Designing a nanobody against 5-carboxymethyl-2-hydroxymuconate isomerase

How can a binder cover a helical surface where small nonpolar side chains lie among charged ones? It has to shelter the first kind from water while giving the second suitable partners. This site on a gammaproteobacterial 5-carboxymethyl-2-hydroxymuconate isomerase poses that problem. All structures and binding outcomes here come from computation, not measurement.

Target sequence: MPHLIVEYASDALTAEQIESLLNVVHTAAAATALFDQSHIRVRAIPVEHYLVGGERKPFLHVRCHIHAGRTPEQKGLLSETVLVAVRDEGLPVAVVTVEVVDMDRSSYAKHSH

Starting nanobody: DVQLVESGGGVVQPGGSLRLSCVASGYTSGILLIGWYRQAPGKEREKVAHIVLPDMPNYADSAKGRFTISRDESKNTVYLQMNSLRPEDTAAYYCRAYVRGEEESYWGQGTLVTVSS

Predicted structure:
Amino acid sequence: MPHLIVEYASDALTAEQIESLLNVVHTAAAATALFDQSHIRVRAIPVEHYLVGGERKPFLHVRCHIHAGRTPEQKGLLSETVLVAVRDEGLPVAVVTVEVVDMDRSSYAKHSH
Amino acid sequence: DVQLVESGGGVVQPGGSLRLSCVASGYTSGILLIGWYRQAPGKEREKVAHIVLPDMPNYADSAKGRFTISRDESKNTVYLQMNSLRPEDTAAYYCRAYVRGEEESYWGQGTLVTVSS
């Protein structure tokens, strides 16, 4: 944990841009020092059908799922850092958003090798 | 007022090296991200490298293996070490920073790099 999920307008970005973006999001999350870097999980989901403000405007949204217990200041640092790192890529999207979602620690399970 | 001042540009032969500097001042909140961008004549501005503070670098493909971004916190300075320069690296190089809690980013004035034989 955490899980950082990028949802994006599939017709706006190339595979190369998405692959680069995964690294950018990972690096941004790592820079916050909130996580063990080896636990950061990033992935992207292309979205074919979307509206923004009632129009087909290209979008990109990052959902940051983290264990509950971080302060509002820590969560704000995470969302703002990811936002500026993604904005810095200059992607051809009309809107970029980032949210942080608390997960219940007691219901999260993992296994790693 | 936030100010970014670049220096270190110049003329160099192919295969040569240059070190660019960007001195940041005037910010009241912390910098979240600072990086280097370039614009060749007739082209759009493109990312070269950035640091997510305190020290997490990220590079464009064109810069990997040849350029190194680094930061000296004590001097509020970010460097771009450019090695193995090629004619296609000829551009104006700009520093850009994002400040915590501010919607707009800040740009420097640029420093010119010319790589010619």

Numbering is sequential along each chain, with no antibody scheme. Initially, binder L32 and L33 in CDR1 cover target V84, while binder V52 and M56 in CDR2 meet target A31. Binder Y37, H50, R96 and Y98 surround target D88, and binder R100 pairs with target E80. Each design alters the nanobody and is compared with the parent sequence, the best so far, which is kept unless stated otherwise.

Problem: What follows from V to W at position 52 in CDR2, with E to L at position 103 in CDR3?

Solution: Predicted affinity is about unchanged. W52 trades target A28 for T81, V84 and A85, and L103 trades a backbone hydrogen bond to target R87 for packing on L83. Binder L33 and Y37 lose some packing, so gains and losses may cancel.

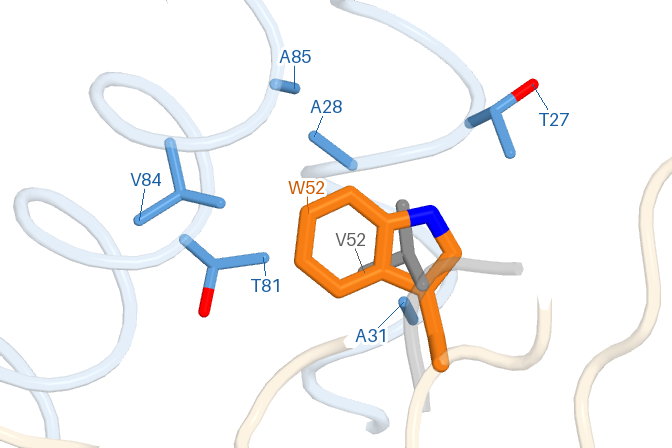
V to W at position 52 near target A31, T81, V84 and A85, with the old side chain gray, the new one orange and target residues blue. These views use one predicted model apiece and draw its polar contacts as dashes; the discussion ignores those that don't recur across predictions.

Problem: How does CDR3 respond to R to N at position 96, V to T at position 99 and E to Q at position 102?

Solution: The design is predicted to bind worse. Neutral N96 loses the salt bridge to target D88. That is a plausible cause, since the other two positions only graze target E80, but the substitutions are not separated.

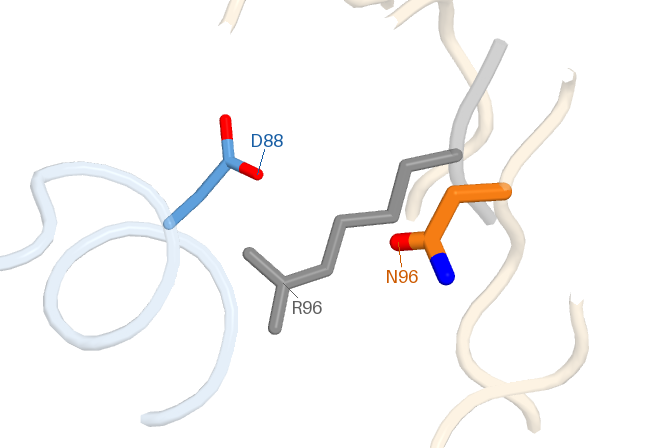
R to N at position 96, beside target D88.

Problem: What does Y to T at position 98 in CDR3 do?

Solution: Predicted affinity decreases sharply. Y98 lies against target V84, R87 and D88 and hydrogen bonds to D88, whereas the T98 design cannot be placed reliably. Threonine has a hydroxyl but probably lacks the ring's reach and surface.

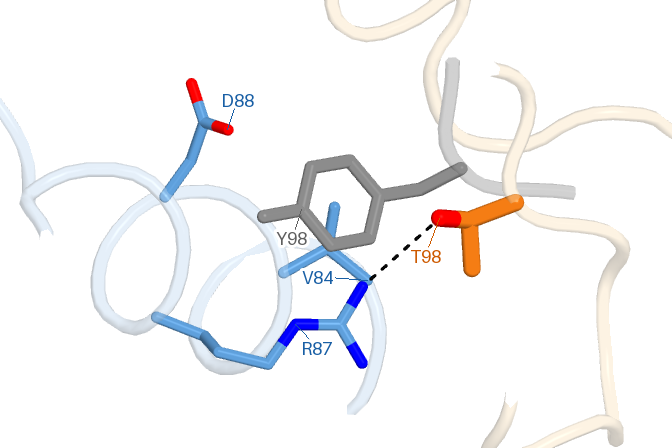
Y to T at position 98, with target V84, R87 and D88.

Problem: What about E to P at position 103 alone?

Solution: It is predicted to be harmless, with no clear gain. The hydrogen bond to target R87 comes from the binder's backbone, and proline retains it.

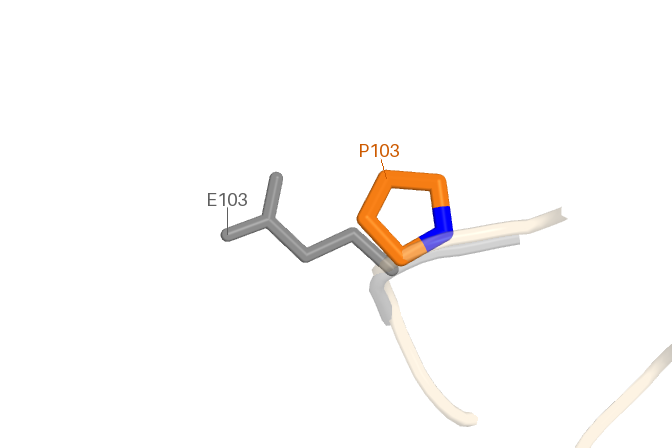
E to P at position 103, with no target residue close enough to draw.

Problem: Does V to I at position 52 matter?

Solution: Little change in affinity is expected. The longer I52 adds target T27 to its contacts with A28 and A31, while framework K47 stops packing against target E89.

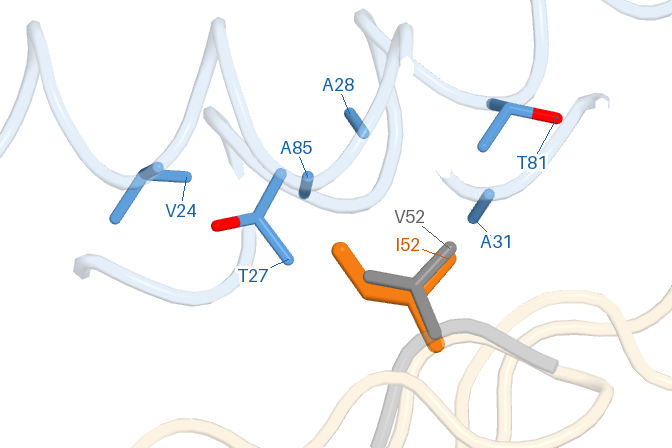
V to I at position 52, facing target T27, A28 and A31.

Problem: How does Y to M at position 98 fare?

Solution: It is predicted to be very harmful, and no dependable binding arrangement emerges. Methionine is hydrophobic, but it offers neither a flat ring for target V84 and R87 nor a hydrogen bond donor for D88, which may explain the loss.

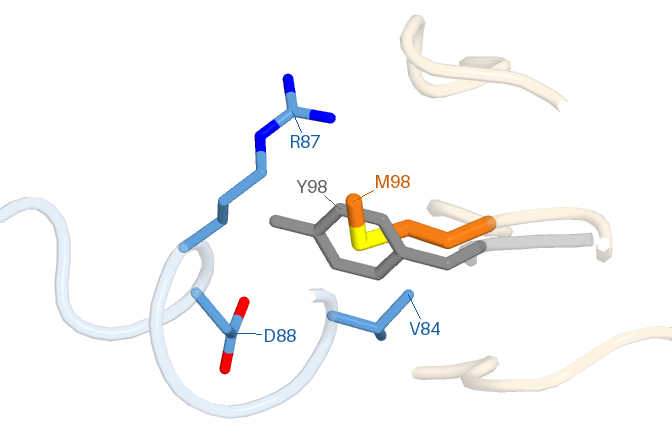
Y to M at position 98, near target V84, R87 and D88.

Problem: What is the effect of R to L at position 100 in CDR3?

Solution: It is expected to reduce affinity. R100 rests against target L77 and forms a salt bridge with E80, while L100 merely brushes E80. Length and positive charge both seem useful here.

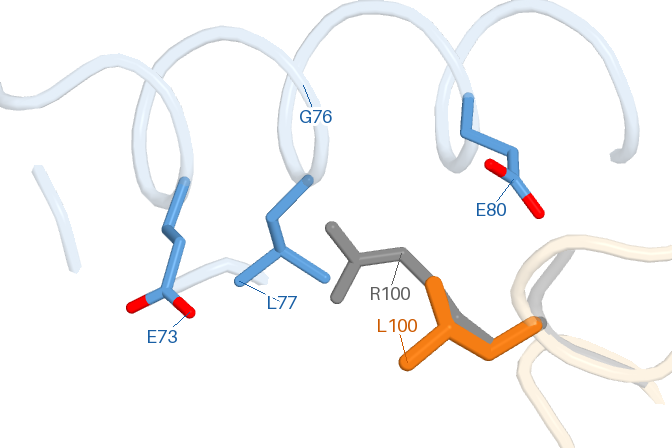
R to L at position 100, beside target L77 and E80.

Problem: What happens with L to I at position 53 in CDR2?

Solution: Predicted binding stays about level. Either isomer makes only glancing contact with target A31.

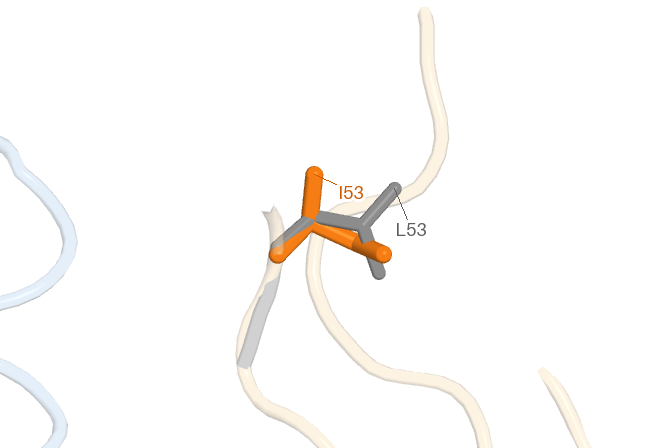
L to I at position 53, with no target residue within drawing range.

Problem: And V to I at position 52 together with L to V at position 53?

Solution: Predicted affinity increases, and this becomes the parent sequence. I52 again reaches target T27, and V53 remains marginal to target A31. Since I52 alone made little difference, V53 or the pairing seems responsible, though the contacts do not show why.

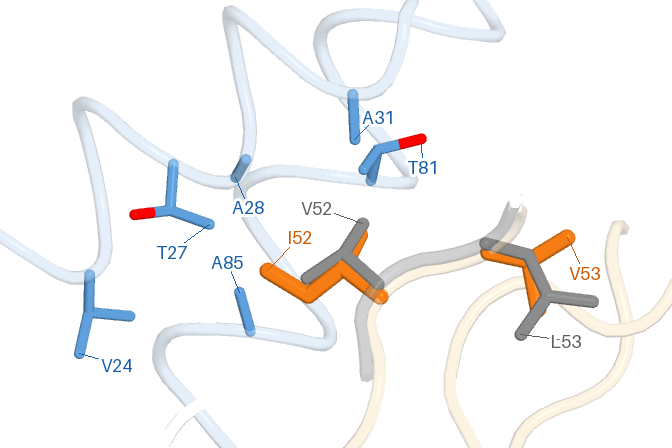
V to I at position 52 and L to V at position 53, with target T27, A28 and A31.

Problem: What comes of R to P at position 100?

Solution: The design is predicted to bind much worse. Arginine's salt bridge to target E80, packing on L77 and hydrogen bond to the E73 backbone all disappear. Proline hardly meets E80 and may also distort the loop.

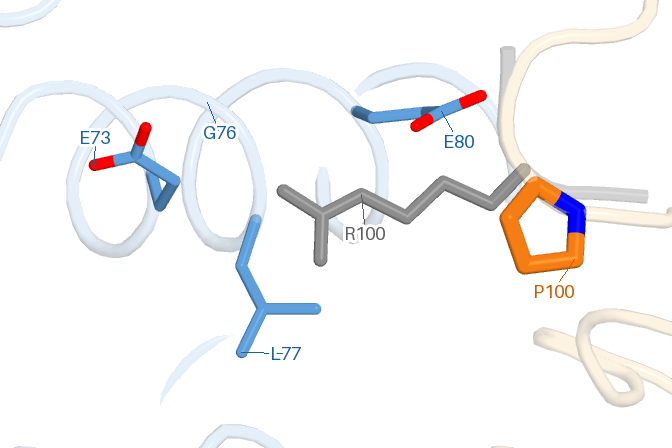
R to P at position 100, near target E73, L77 and E80.

Problem: How does R to K at position 96 compare?

Solution: It is expected to enhance affinity, and K96 joins the parent sequence. Both residues pair with target D88, but arginine also lies close to the positive target R87. Lysine appears to keep the attraction while easing that repulsion.

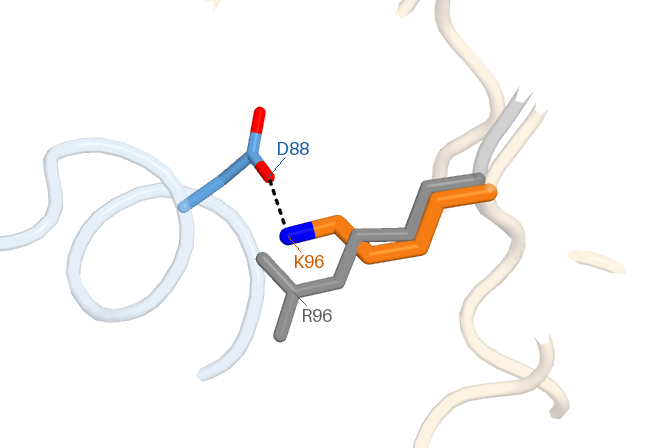
R to K at position 96, next to target D88.

Problem: What does L to R at position 33 in CDR1 bring?

Solution: Predicted affinity decreases steeply. R33 gains a salt bridge to target D88 but loses leucine's contact with A85, and binder H50 loses its hydrogen bond to D88. The new charge probably suits this partly nonpolar spot poorly and disturbs existing partners.

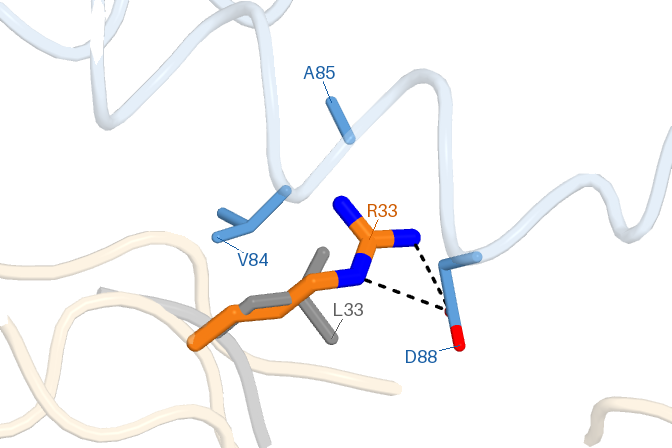
L to R at position 33, with target V84, A85 and D88.

Problem: What results from P to V at position 54, Y to H at position 98 and E to Q at position 103?

Solution: Together they are predicted to be very harmful. Smaller H98 keeps target V84 but loses R87 and D88, Q103 loses the backbone bond to R87, and V54 in CDR2 has no lasting contact. Earlier results make position 98 a suspect, without isolating it.

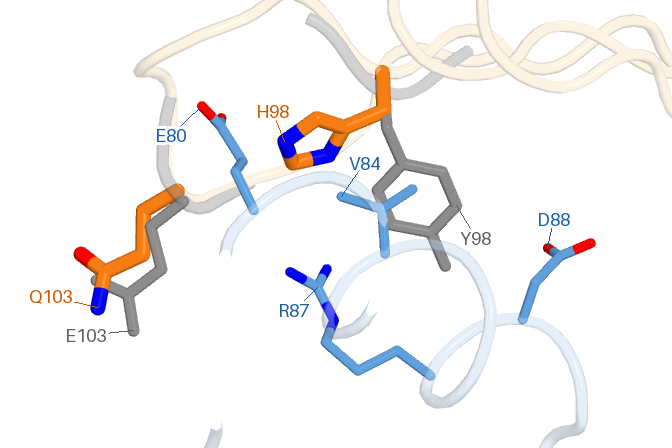
Y to H at position 98 and E to Q at position 103, near target V84, R87 and D88.

Problem: What about V to Y at position 53 with R to Y at position 100?

Solution: This pair is predicted to bind worse. Y53 still only skims target A31. Y100 packs against target G76 and E80 but gives up arginine's salt bridges to E73 and E80, the likelier source of the loss.

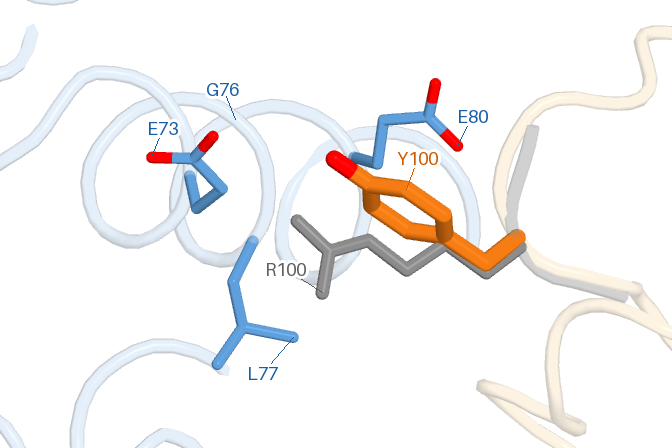
R to Y at position 100, among target E73, G76, L77 and E80.

Problem: How does CDR1 take L to S at position 32 and L to K at position 33?

Solution: The pair is expected to reduce affinity greatly, and the complex cannot be modelled with confidence. The leucines cover target E80, V84, A85 and D88, and polar replacements presumably cannot supply that hydrophobic cover.

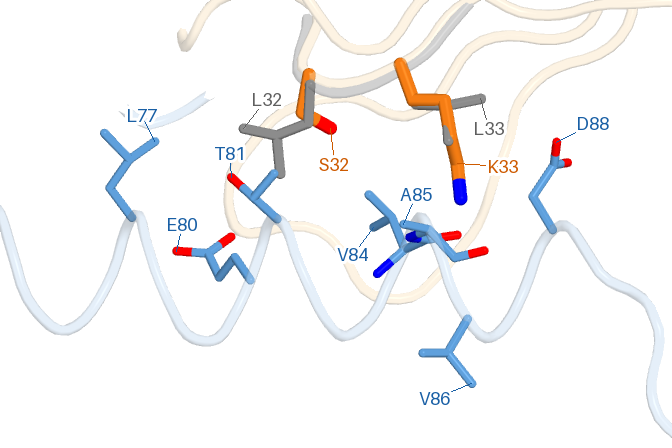
L to S at position 32 and L to K at position 33, overlaid on the parent's pose near target E80, V84 and A85.

Problem: What happens with Y to W at position 98?

Solution: The design is predicted to bind better and becomes the parent sequence. W98 keeps the packing on target V84, R87 and D88 and makes a hydrogen bond to D88 that tyrosine lacks in its parent. Binder E104 also pairs with target R87. A broad ring bearing a donor seems to suit this surface.

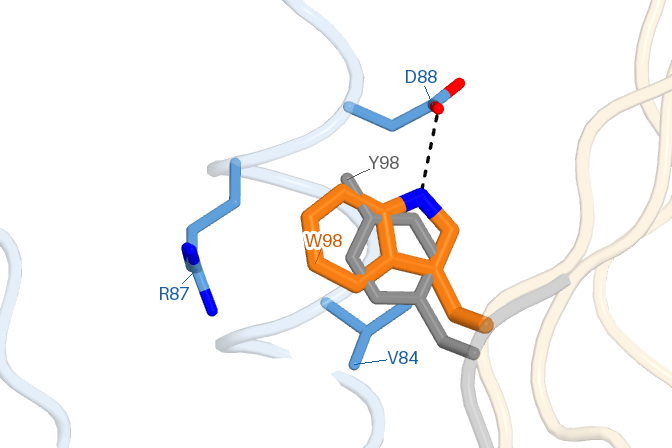
Y to W at position 98, against target V84, R87 and D88.

Problem: What does going back from I to V at position 52 do?

Solution: Predicted affinity hardly moves, although V52 loses target T27 and binder M56 loses target A30. This suggests that the earlier gain owes more to V53. The parent sequence keeps I52.

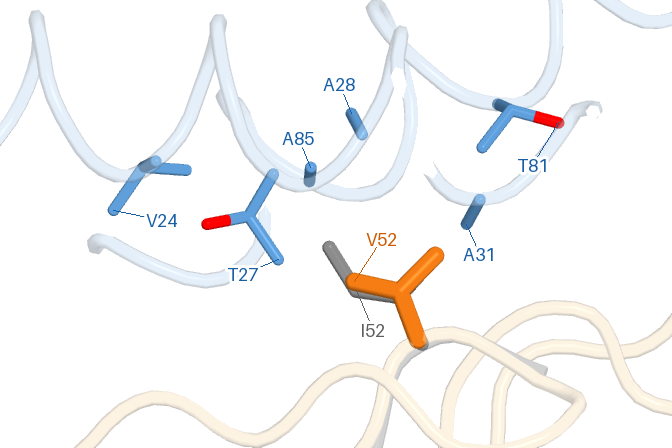
I to V at position 52, near target T27, A28 and A31.

Problem: What follows from H to Q at position 50 and P to M at position 57 in CDR2, with E to P at position 103?

Solution: The combination is predicted to be helpful, and all three are carried forward. Q50 preserves the hydrogen bond to target D88, P103 preserves the backbone bond to target R87, and position 57 has no stable target contact either way. These contacts leave the gain unexplained, and no single substitution can be credited.

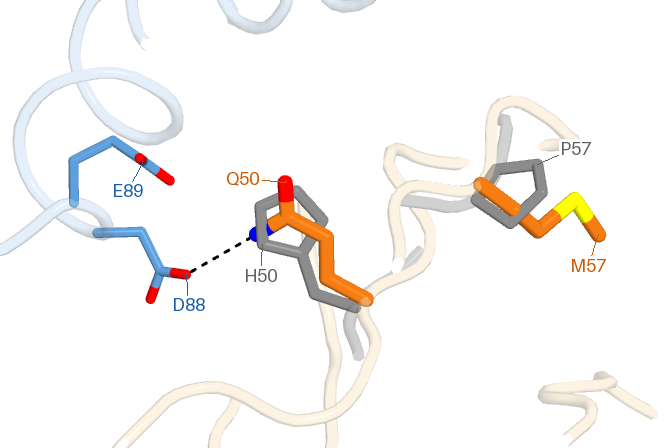
H to Q at position 50 and P to M at position 57, with target D88 and E89.

That design is the best overall, predicted to bind far better than the start through a confidently modelled interface. It carries Q50, I52, V53, M57, K96, W98 and P103.

Final nanobody: DVQLVESGGGVVQPGGSLRLSCVASGYTSGILLIGWYRQAPGKEREKVAQIIVPDMMNYADSAKGRFTISRDESKNTVYLQMNSLRPEDTAAYYCKAWVRGEPESYWGQGTLVTVSS

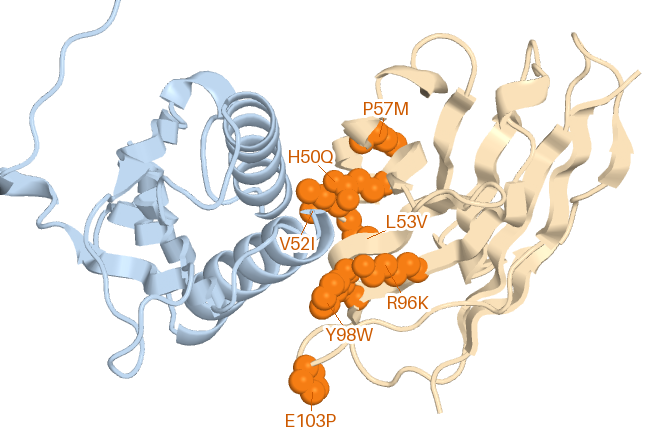
The final complex, with the target pale blue, the binder pale orange and side chains that differ from the start as orange spheres.

The predictions favor hydrophobic cover over target V84 and A85, supplied by binder L32 and L33, and a large aromatic hydrogen bond donor at position 98, best of all tryptophan. Target D88 is well served by binder Y37, Q50 and K96, with lysine preferred to arginine near target R87. Binder position 100 favors arginine, which reaches target E73, L77 and E80. Nonpolar residues at binder positions 52 and 56 cover the patch around target A31, with some freedom of size at 52, while position 103 works through its backbone and accepts proline.

The predictions argue against smaller or nonaromatic residues at binder position 98, uncharged ones at 100, and polar or charged replacements for the CDR1 leucines, even when they add a salt bridge.